# Nanobody variants against an Actinomycetes TrkA domain protein

The site on this TrkA domain protein from Actinomycetes posed a problem of mixed chemistry. Its strands displayed aliphatic and aromatic side chains among charged ones, and its loops carried several acids. A binder had to cover nonpolar surface while leaving polar groups in contact with water or a suitable partner.

Target sequence: MGKGVHIQELPGLGTRYDVDLRSSDGERVSIVVSRDGKRHLYVFTSRSDEPAAVVELTEEQARKIGAVLAGTFFTD

Starting nanobody (VHH): QVQLQESGGGLVQPGGSLRLSCAASGFTSKYDVESWVRQAPGEGREWVSDILLLGGTTFYADSVKGRFTIARDNVKNTLYLLMDSLKSDDTAVYYCARYNVTKDNPNGDYAHWGQGTQVTVSS

Structure prediction before any mutation:
Amino acid sequence: MGKGVHIQELPGLGTRYDVDLRSSDGERVSIVVSRDGKRHLYVFTSRSDEPAAVVELTEEQARKIGAVLAGTFFTD
Amino acid sequence: QVQLQESGGGLVQPGGSLRLSCAASGFTSKYDVESWVRQAPGEGREWVSDILLLGGTTFYADSVKGRFTIARDNVKNTLYLLMDSLKSDDTAVYYCARYNVTKDNPNGDYAHWGQGTQVTVSS
């Protein structure tokens, strides 16, 4: 849990992590980590409660995206 | 106004089967999660199963996995719980409940609840 990450438990489903990007514009990313390890990634590009995009990620896909974003992805 | 109404509860012998229904009225969002939650006498509420309306993915508590099946009829706007191999431990009031996964939920609560239907497994 890092500063600037808001965490909410979702009944039965798992945990939602909210990361504000450009708060003045309402830009944020919500990641729902489900009980089975799958993720739903929600992208908000405005203050609307309606996300601009949603994708489902496997745990492996999430690890790859995380490594690329963090600059820790290594090709063997 | 979202309203949820359960039906199908009753008295059944151990090993028996029941099908619960939850009719929903009012607005339904594709980002809703619909759940079955049960409460035995003198106990707290126990989550049973979820279905995500977007994509239809389902989840089950370990205590019911393999015995219960959650399903949804999107045309009738009705949620089901098919319960097989019932045990005395399954005796409870069963509620259907709903929340929107994209809305702020600081209390971790469902936004809407049905009135409940009693399931009794006699042993």

All structures and binding outcomes here were predicted by computation, not measured. Numbering runs sequentially along each chain and follows no antibody scheme. Each step was built on the parent, meaning the best design up to that point, and its substitutions were carried forward only if the variant ranked higher.

## 1. T102R

Thr102, in the binder's CDR3, rested against target Tyr42, Phe44 and Pro51. With T102R, predicted binding moved downward.

Arginine kept the Phe44 contact, made a backbone hydrogen bond to target Arg16 and bonded to the backbone of target Asp49. It left Tyr42 and Pro51, however, and binder Asp104 lost its bond to target Gln8. A long, charged side chain probably suited this aromatic patch poorly.

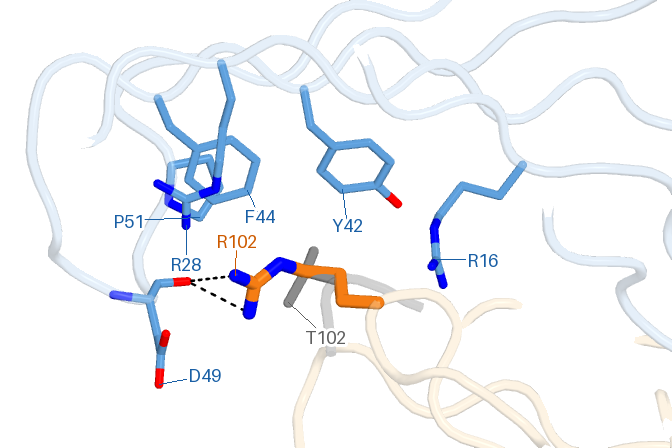
T102R, with the old side chain in gray, the new one in orange and target residues, including Tyr42, Phe44 and Asp49, in blue. In every panel, a dashed line is a polar contact in that particular model; a bond that most other predictions lack is treated as absent in the text.

## 2. V101Y

Binder Val101 touched target Tyr42 and hydrogen-bonded through its backbone to target Arg16. V101Y was predicted to weaken binding.

Tyrosine kept both interactions and reached target Leu13, but binder Asp50 lost its bond to the Leu13 backbone, and binder Thr102 came away from target Phe44. In this parent, the larger ring may have displaced its neighbors.

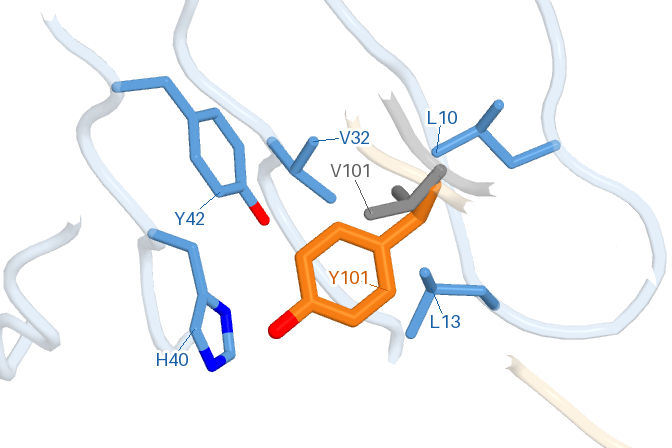
V101Y near target Leu13, Val32 and Tyr42.

## 3. V33T

Val33 in CDR1 only grazed target Leu13. The V33T variant was predicted to perform on par with the parent. Threonine, similar in shape, made the same marginal contact, so its added polarity probably mattered little.

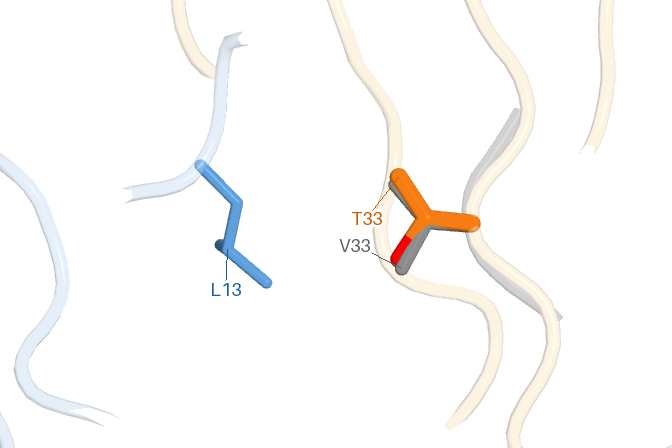
V33T beside target Leu13.

## 4. F59E

Phe59 in CDR2 lay across target Leu13, Ser34 and Asp36. The prediction classed F59E as affinity-neutral.

Glutamate instead met target Arg35 and hydrogen-bonded to its backbone, while binder Leu52 gained contact with target His40. These gains may have offset the lost ring and the repulsion from nearby Asp36.

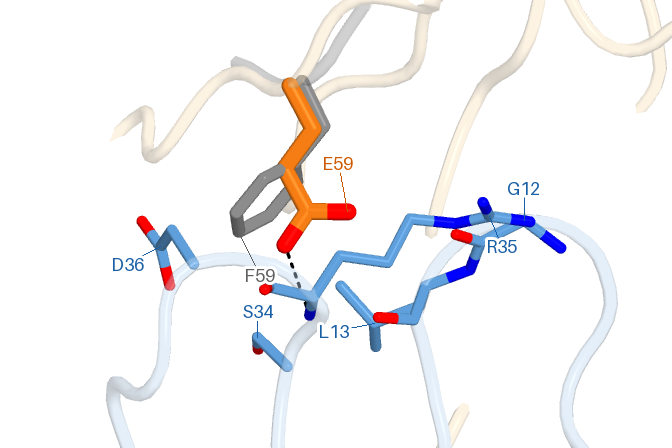
F59E with target Leu13, Ser34, Arg35 and Asp36.

## 5. Y99I

Tyr99 in CDR3 covered target Leu10 and Pro11 and hydrogen-bonded to the Pro11 backbone. Y99I moved predicted binding in neither direction.

Isoleucine retained only the nonpolar contact with Pro11. Other binder residues appeared to compensate, as Val101 reached Leu10 and Tyr110 took over the hydrogen bond.

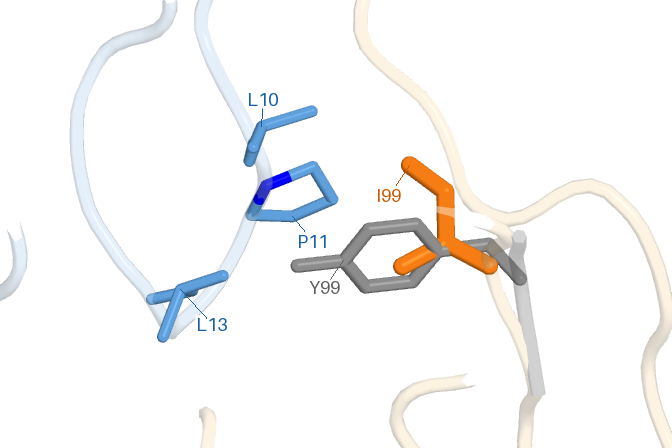
Y99I near target Leu10, Pro11 and Leu13.

## 6. T102E

T102E placed an acid where binder Thr102 met target Tyr42, Phe44 and Pro51. It weakened modelled binding.

Of those partners glutamate kept only Phe44, adding a backbone bond to target Arg16. New salt bridges, from binder Lys30 to target Glu50 and from binder Asp104 to Arg16, did not make up the difference. Both charges had now fared poorly here, suggesting a shared cost in leaving Tyr42 and Pro51 or in desolvating a charge.

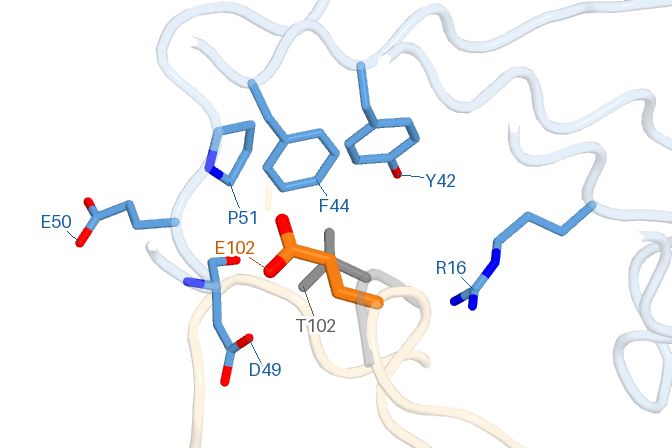
T102E with target Arg16, Tyr42, Phe44 and Pro51.

## 7. G55F

Gly55 in CDR2 had no stable contact with the target. The G55F variant was predicted to outperform the parent and replaced it.

The ring lay against target His40, Val54, Val55 and Glu56. Binder Tyr31 traded target Tyr42 for a hydrogen bond to target Glu50, binder Leu52 met His40, and binder Tyr99 lost its bond to target Pro11. Burial of additional target surface probably accounted for the gain.

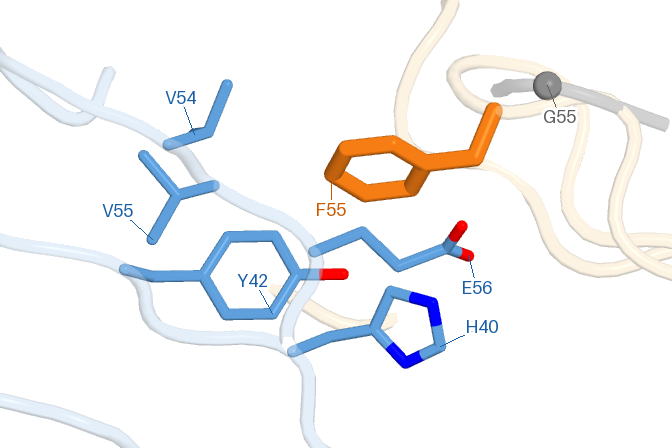
G55F with target His40, Val54, Val55 and Glu56.

## 8. Y99F

In this parent, binder Tyr99 touched target Leu10 and Pro11 without a hydrogen bond. Y99F was computed to be affinity-neutral. Phenylalanine kept both contacts and added target Leu13, consistent with a hydroxyl that had contributed little in this setting.

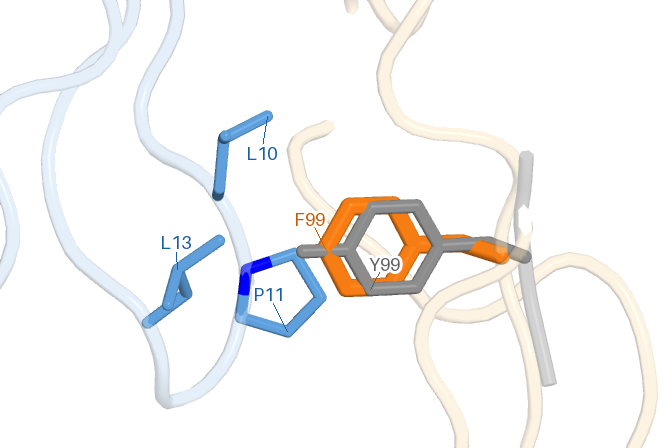
Y99F beside target Leu10, Pro11 and Leu13.

## 9. N105I

Asn105 in CDR3 bonded through its backbone to target Gln8. After N105I, predicted binding stayed level. The bond survived, as main-chain interactions often do, and a new contact with target Leu10 brought no evident benefit.

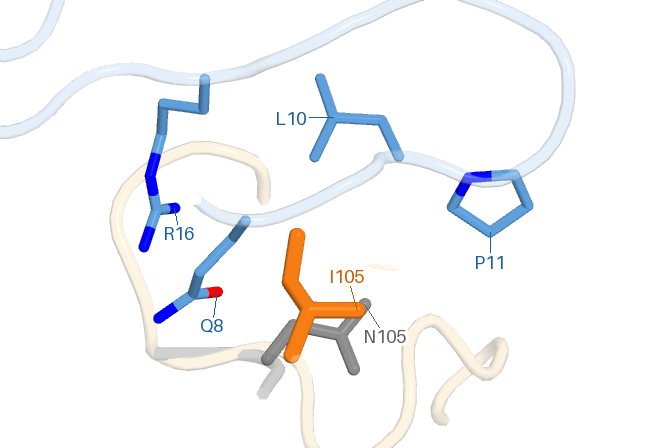
N105I near target Gln8 and Leu10.

## 10. Y110V

Tyr110 in CDR3 leaned on target Pro11. Y110V left predicted binding essentially unchanged.

Valine still touched Pro11, so a smaller nonpolar group seemed sufficient. Polar interactions were exchanged nearby: binder Tyr99 regained its Pro11 bond, binder Asp50 swapped its bond to target Leu13 for a salt bridge with target Arg35, and binder Asp104 released target Gln8.

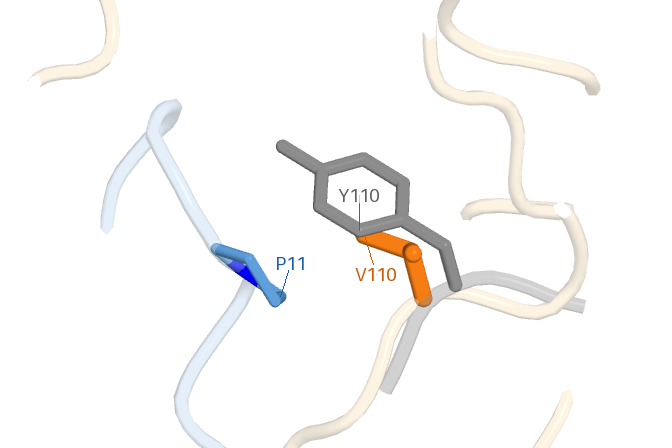
Y110V beside target Pro11.

## 11. L52N

Leu52 in CDR2 sat against target Leu13 and His40. The L52N variant bound better than the parent in the prediction and was carried forward.

Asparagine only skimmed those residues. Elsewhere, binder Tyr31, Asp50 and Phe59 gained contacts with target Tyr42, Gly12 and Arg35, respectively, while others disappeared, including the Asp50 bond to Leu13. The loop may have settled differently, but the contacts did not clearly explain the improvement.

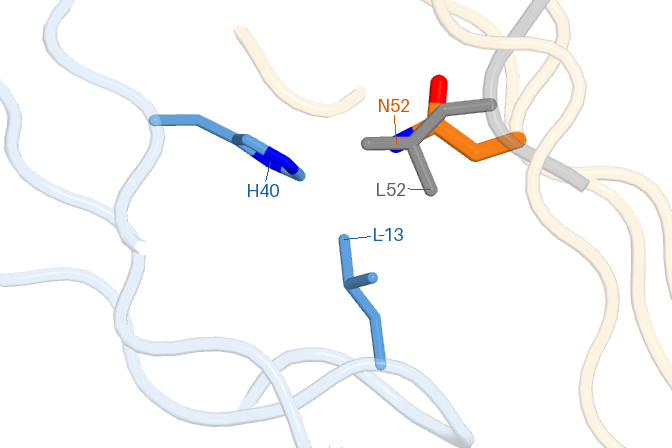
L52N with target Leu13 and His40.

## 12. F59Q

Binder Phe59 now lay against target Arg35 and Asp36. The computed verdict on F59Q was affinity-neutral.

Glutamine hydrogen-bonded to the backbone of target Leu13, and binder Thr57 bonded to target Glu56, while several other contacts shifted. As with F59E, polar interactions apparently stood in for the ring.

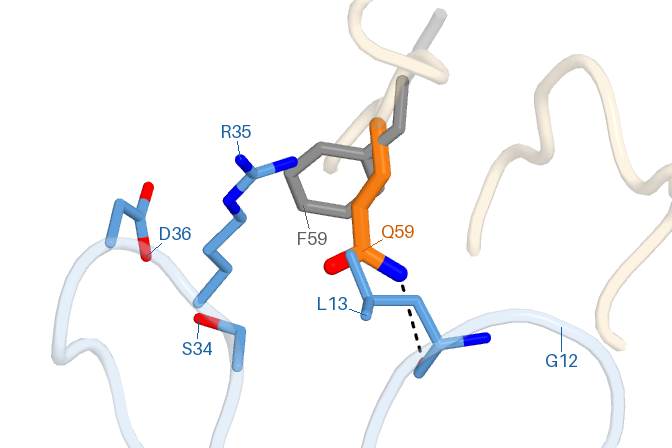
F59Q near target Leu13, Arg35 and Asp36.

## 13. T58L, N100D, K103R and D104R

This step combined T58L, N100D, K103R and D104R. Binder Thr58 and Asn100 had no lasting target contacts. Binder Lys103 made a backbone bond to target Arg16 and a salt bridge with target Asp49, and binder Asp104 bonded to target Gln8. Predicted binding showed no net movement.

Leu58 and Asp100 stayed clear of the target, and Arg103 preserved lysine's interactions. Arg104 formed salt bridges with target Asp18 and Asp20 but lay near the positive Arg16. Those effects may have cancelled, although the combination obscured individual contributions.

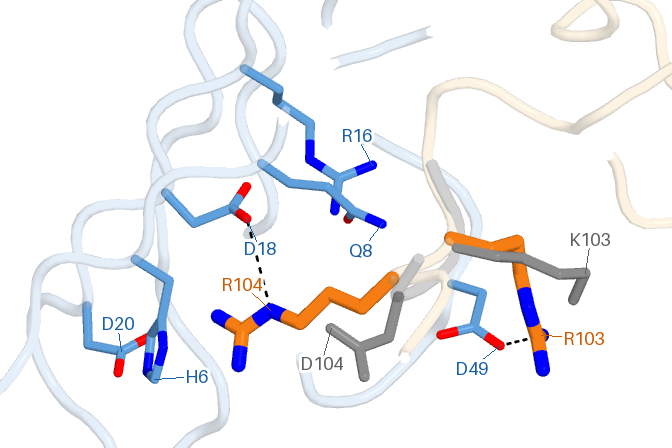
D104R and K103R with target Arg16, Asp18, Asp20 and Asp49.

## 14. V101Y, T102L, K103R and N105L

V101Y, T102L, K103R and N105L were made together in CDR3. Val101 and Thr102 both touched target Tyr42, and Thr102 also met target Phe44. The backbones of Val101 and Lys103 bonded to target Arg16, and that of Asn105 to target Gln8, while Lys103 paired with target Asp49. The set strengthened predicted binding, and this variant became the parent.

Tyr101 contacted target Leu10, Leu13, Val32 and Tyr42, hydrogen-bonding to the last. Leu102 rested on Tyr42 and Leu105 on Gln8, and the backbone bonds and Asp49 salt bridge persisted. Binder Lys30 and Asp104 gained salt bridges with target Glu50 and Arg16, respectively, although CDR2 lost contact with target Val54 and Glu56.

Fuller nonpolar coverage was a plausible cause, but no single substitution could be credited. V101Y alone had ranked lower in an earlier parent, so its effect may have depended on its surroundings.

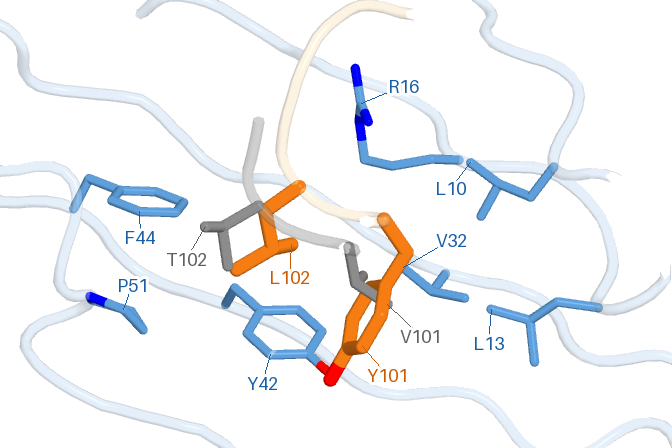
V101Y and T102L with target Leu10, Leu13, Val32 and Tyr42.

## 15. L54D, Y99L, Y101W and Y110L

This variant carried L54D, Y99L, Y101W and Y110L. Binder Leu54 only brushed target Tyr42, whereas binder Tyr101 spanned target Leu10, Leu13, Val32 and Tyr42. Binder Tyr99 and Tyr110 both met target Pro11, with Tyr99 also bonding to its backbone and touching Leu10. The variant was predicted to perform far worse than the parent.

It could not be placed reliably on the target, so its contacts were unknown. Replacing three interface tyrosines at once, crowding by tryptophan or the added charge could each have contributed.

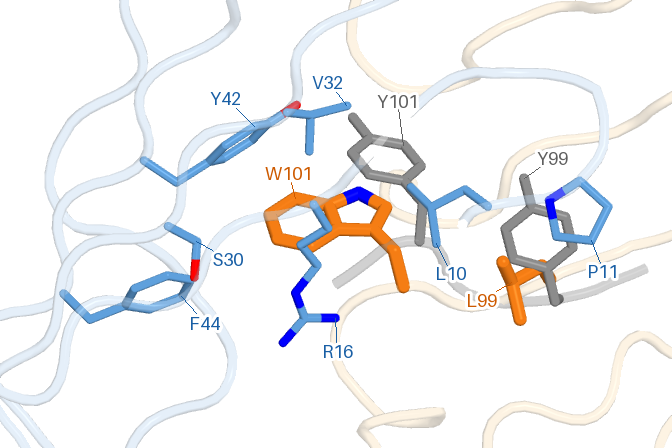
Y101W and Y99L with target Leu10, Pro11, Val32 and Tyr42.

## 16. Y99F

Binder Tyr99 touched target Leu10 and Pro11 and, in this parent, hydrogen-bonded to the Pro11 backbone. The prediction classed Y99F as affinity-reducing.

Phenylalanine kept the nonpolar contacts but could not make the bond, and binder Asp50 lost contact with target Gly12. The contrast with step 8 suggested that the hydroxyl mattered when it had a partner. Unlike in step 5, no neighbor took over its role.

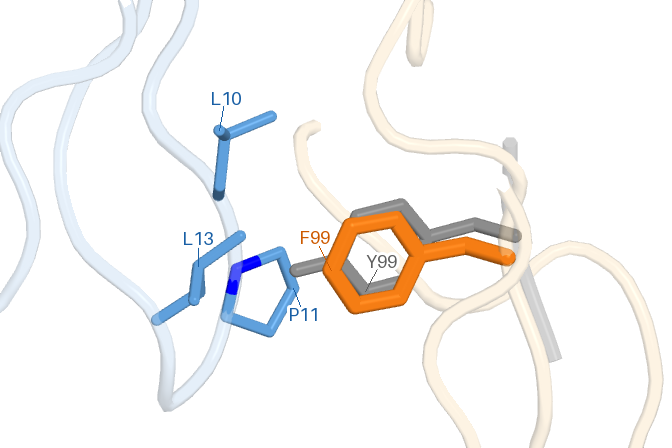
Y99F near target Leu10, Pro11 and Leu13.

## 17. R103K

Binder Arg103 made a backbone bond to target Arg16 and a salt bridge with target Asp49. With R103K, predicted binding held steady. Lysine preserved both interactions, which suggested that K103R had added little in step 14.

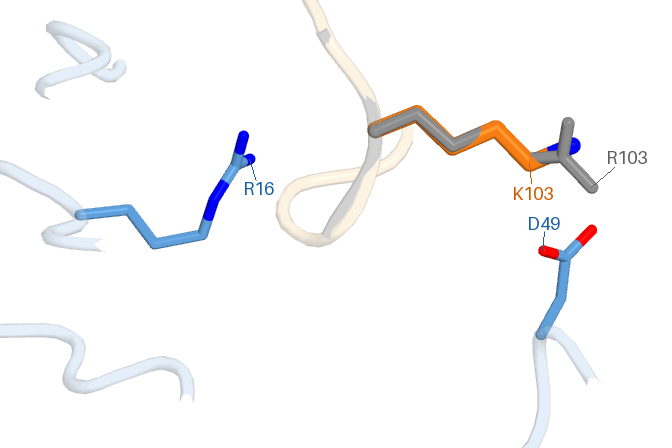
R103K with target Arg16 and Asp49.

## What the predictions favored

The best design was the step 14 variant, which carried L52N, G55F, V101Y, T102L, K103R and N105L. Its interface was modelled with confidence, and its predicted binding ranked far above that of the start.

Final sequence: QVQLQESGGGLVQPGGSLRLSCAASGFTSKYDVESWVRQAPGEGREWVSDINLLFGTTFYADSVKGRFTIARDNVKNTLYLLMDSLKSDDTAVYYCARYNYLRDLPNGDYAHWGQGTQVTVSS

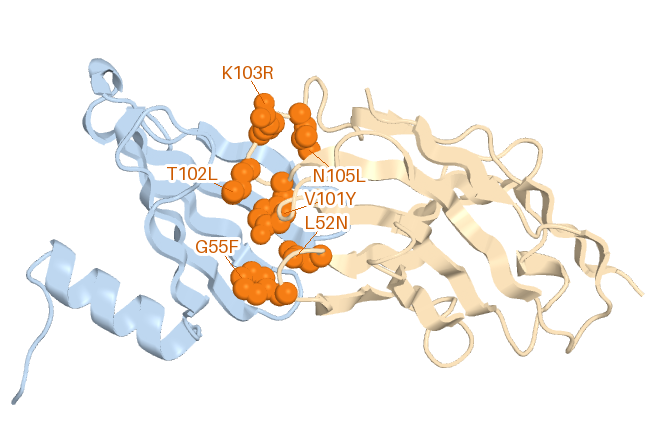
The final complex, with the target in pale blue, the binder in pale orange and the side chains that differ from the start as orange spheres.

CDR3 carried much of the interface, with backbone bonds from binder positions 101 and 103 to target Arg16 and from 105 to target Gln8. On this frame, the predictions favored binder Tyr101, Leu102 and Leu105 as a group, together covering target Gln8, Leu10, Leu13, Val32 and Tyr42. They also favored tyrosine at binder position 99 when it alone supplied the hydrogen bond to target Pro11. Either lysine or arginine served at 103, opposite target Asp49.

In CDR2, the predictions preferred phenylalanine to glycine at 55, against target His40, and asparagine to leucine at 52. Binder Lys30 and Tyr31 engaged target Glu50, and framework Trp47 met target Gly12 and Arg35, but these were never varied. Binder position 59 tolerated polar side chains, and 110 tolerated valine.

The predictions argued against either charge at binder position 102, against enlarging 101 alone in the starting design, and against replacing the tyrosines at 99, 101 and 110 together while adding an acid at 54.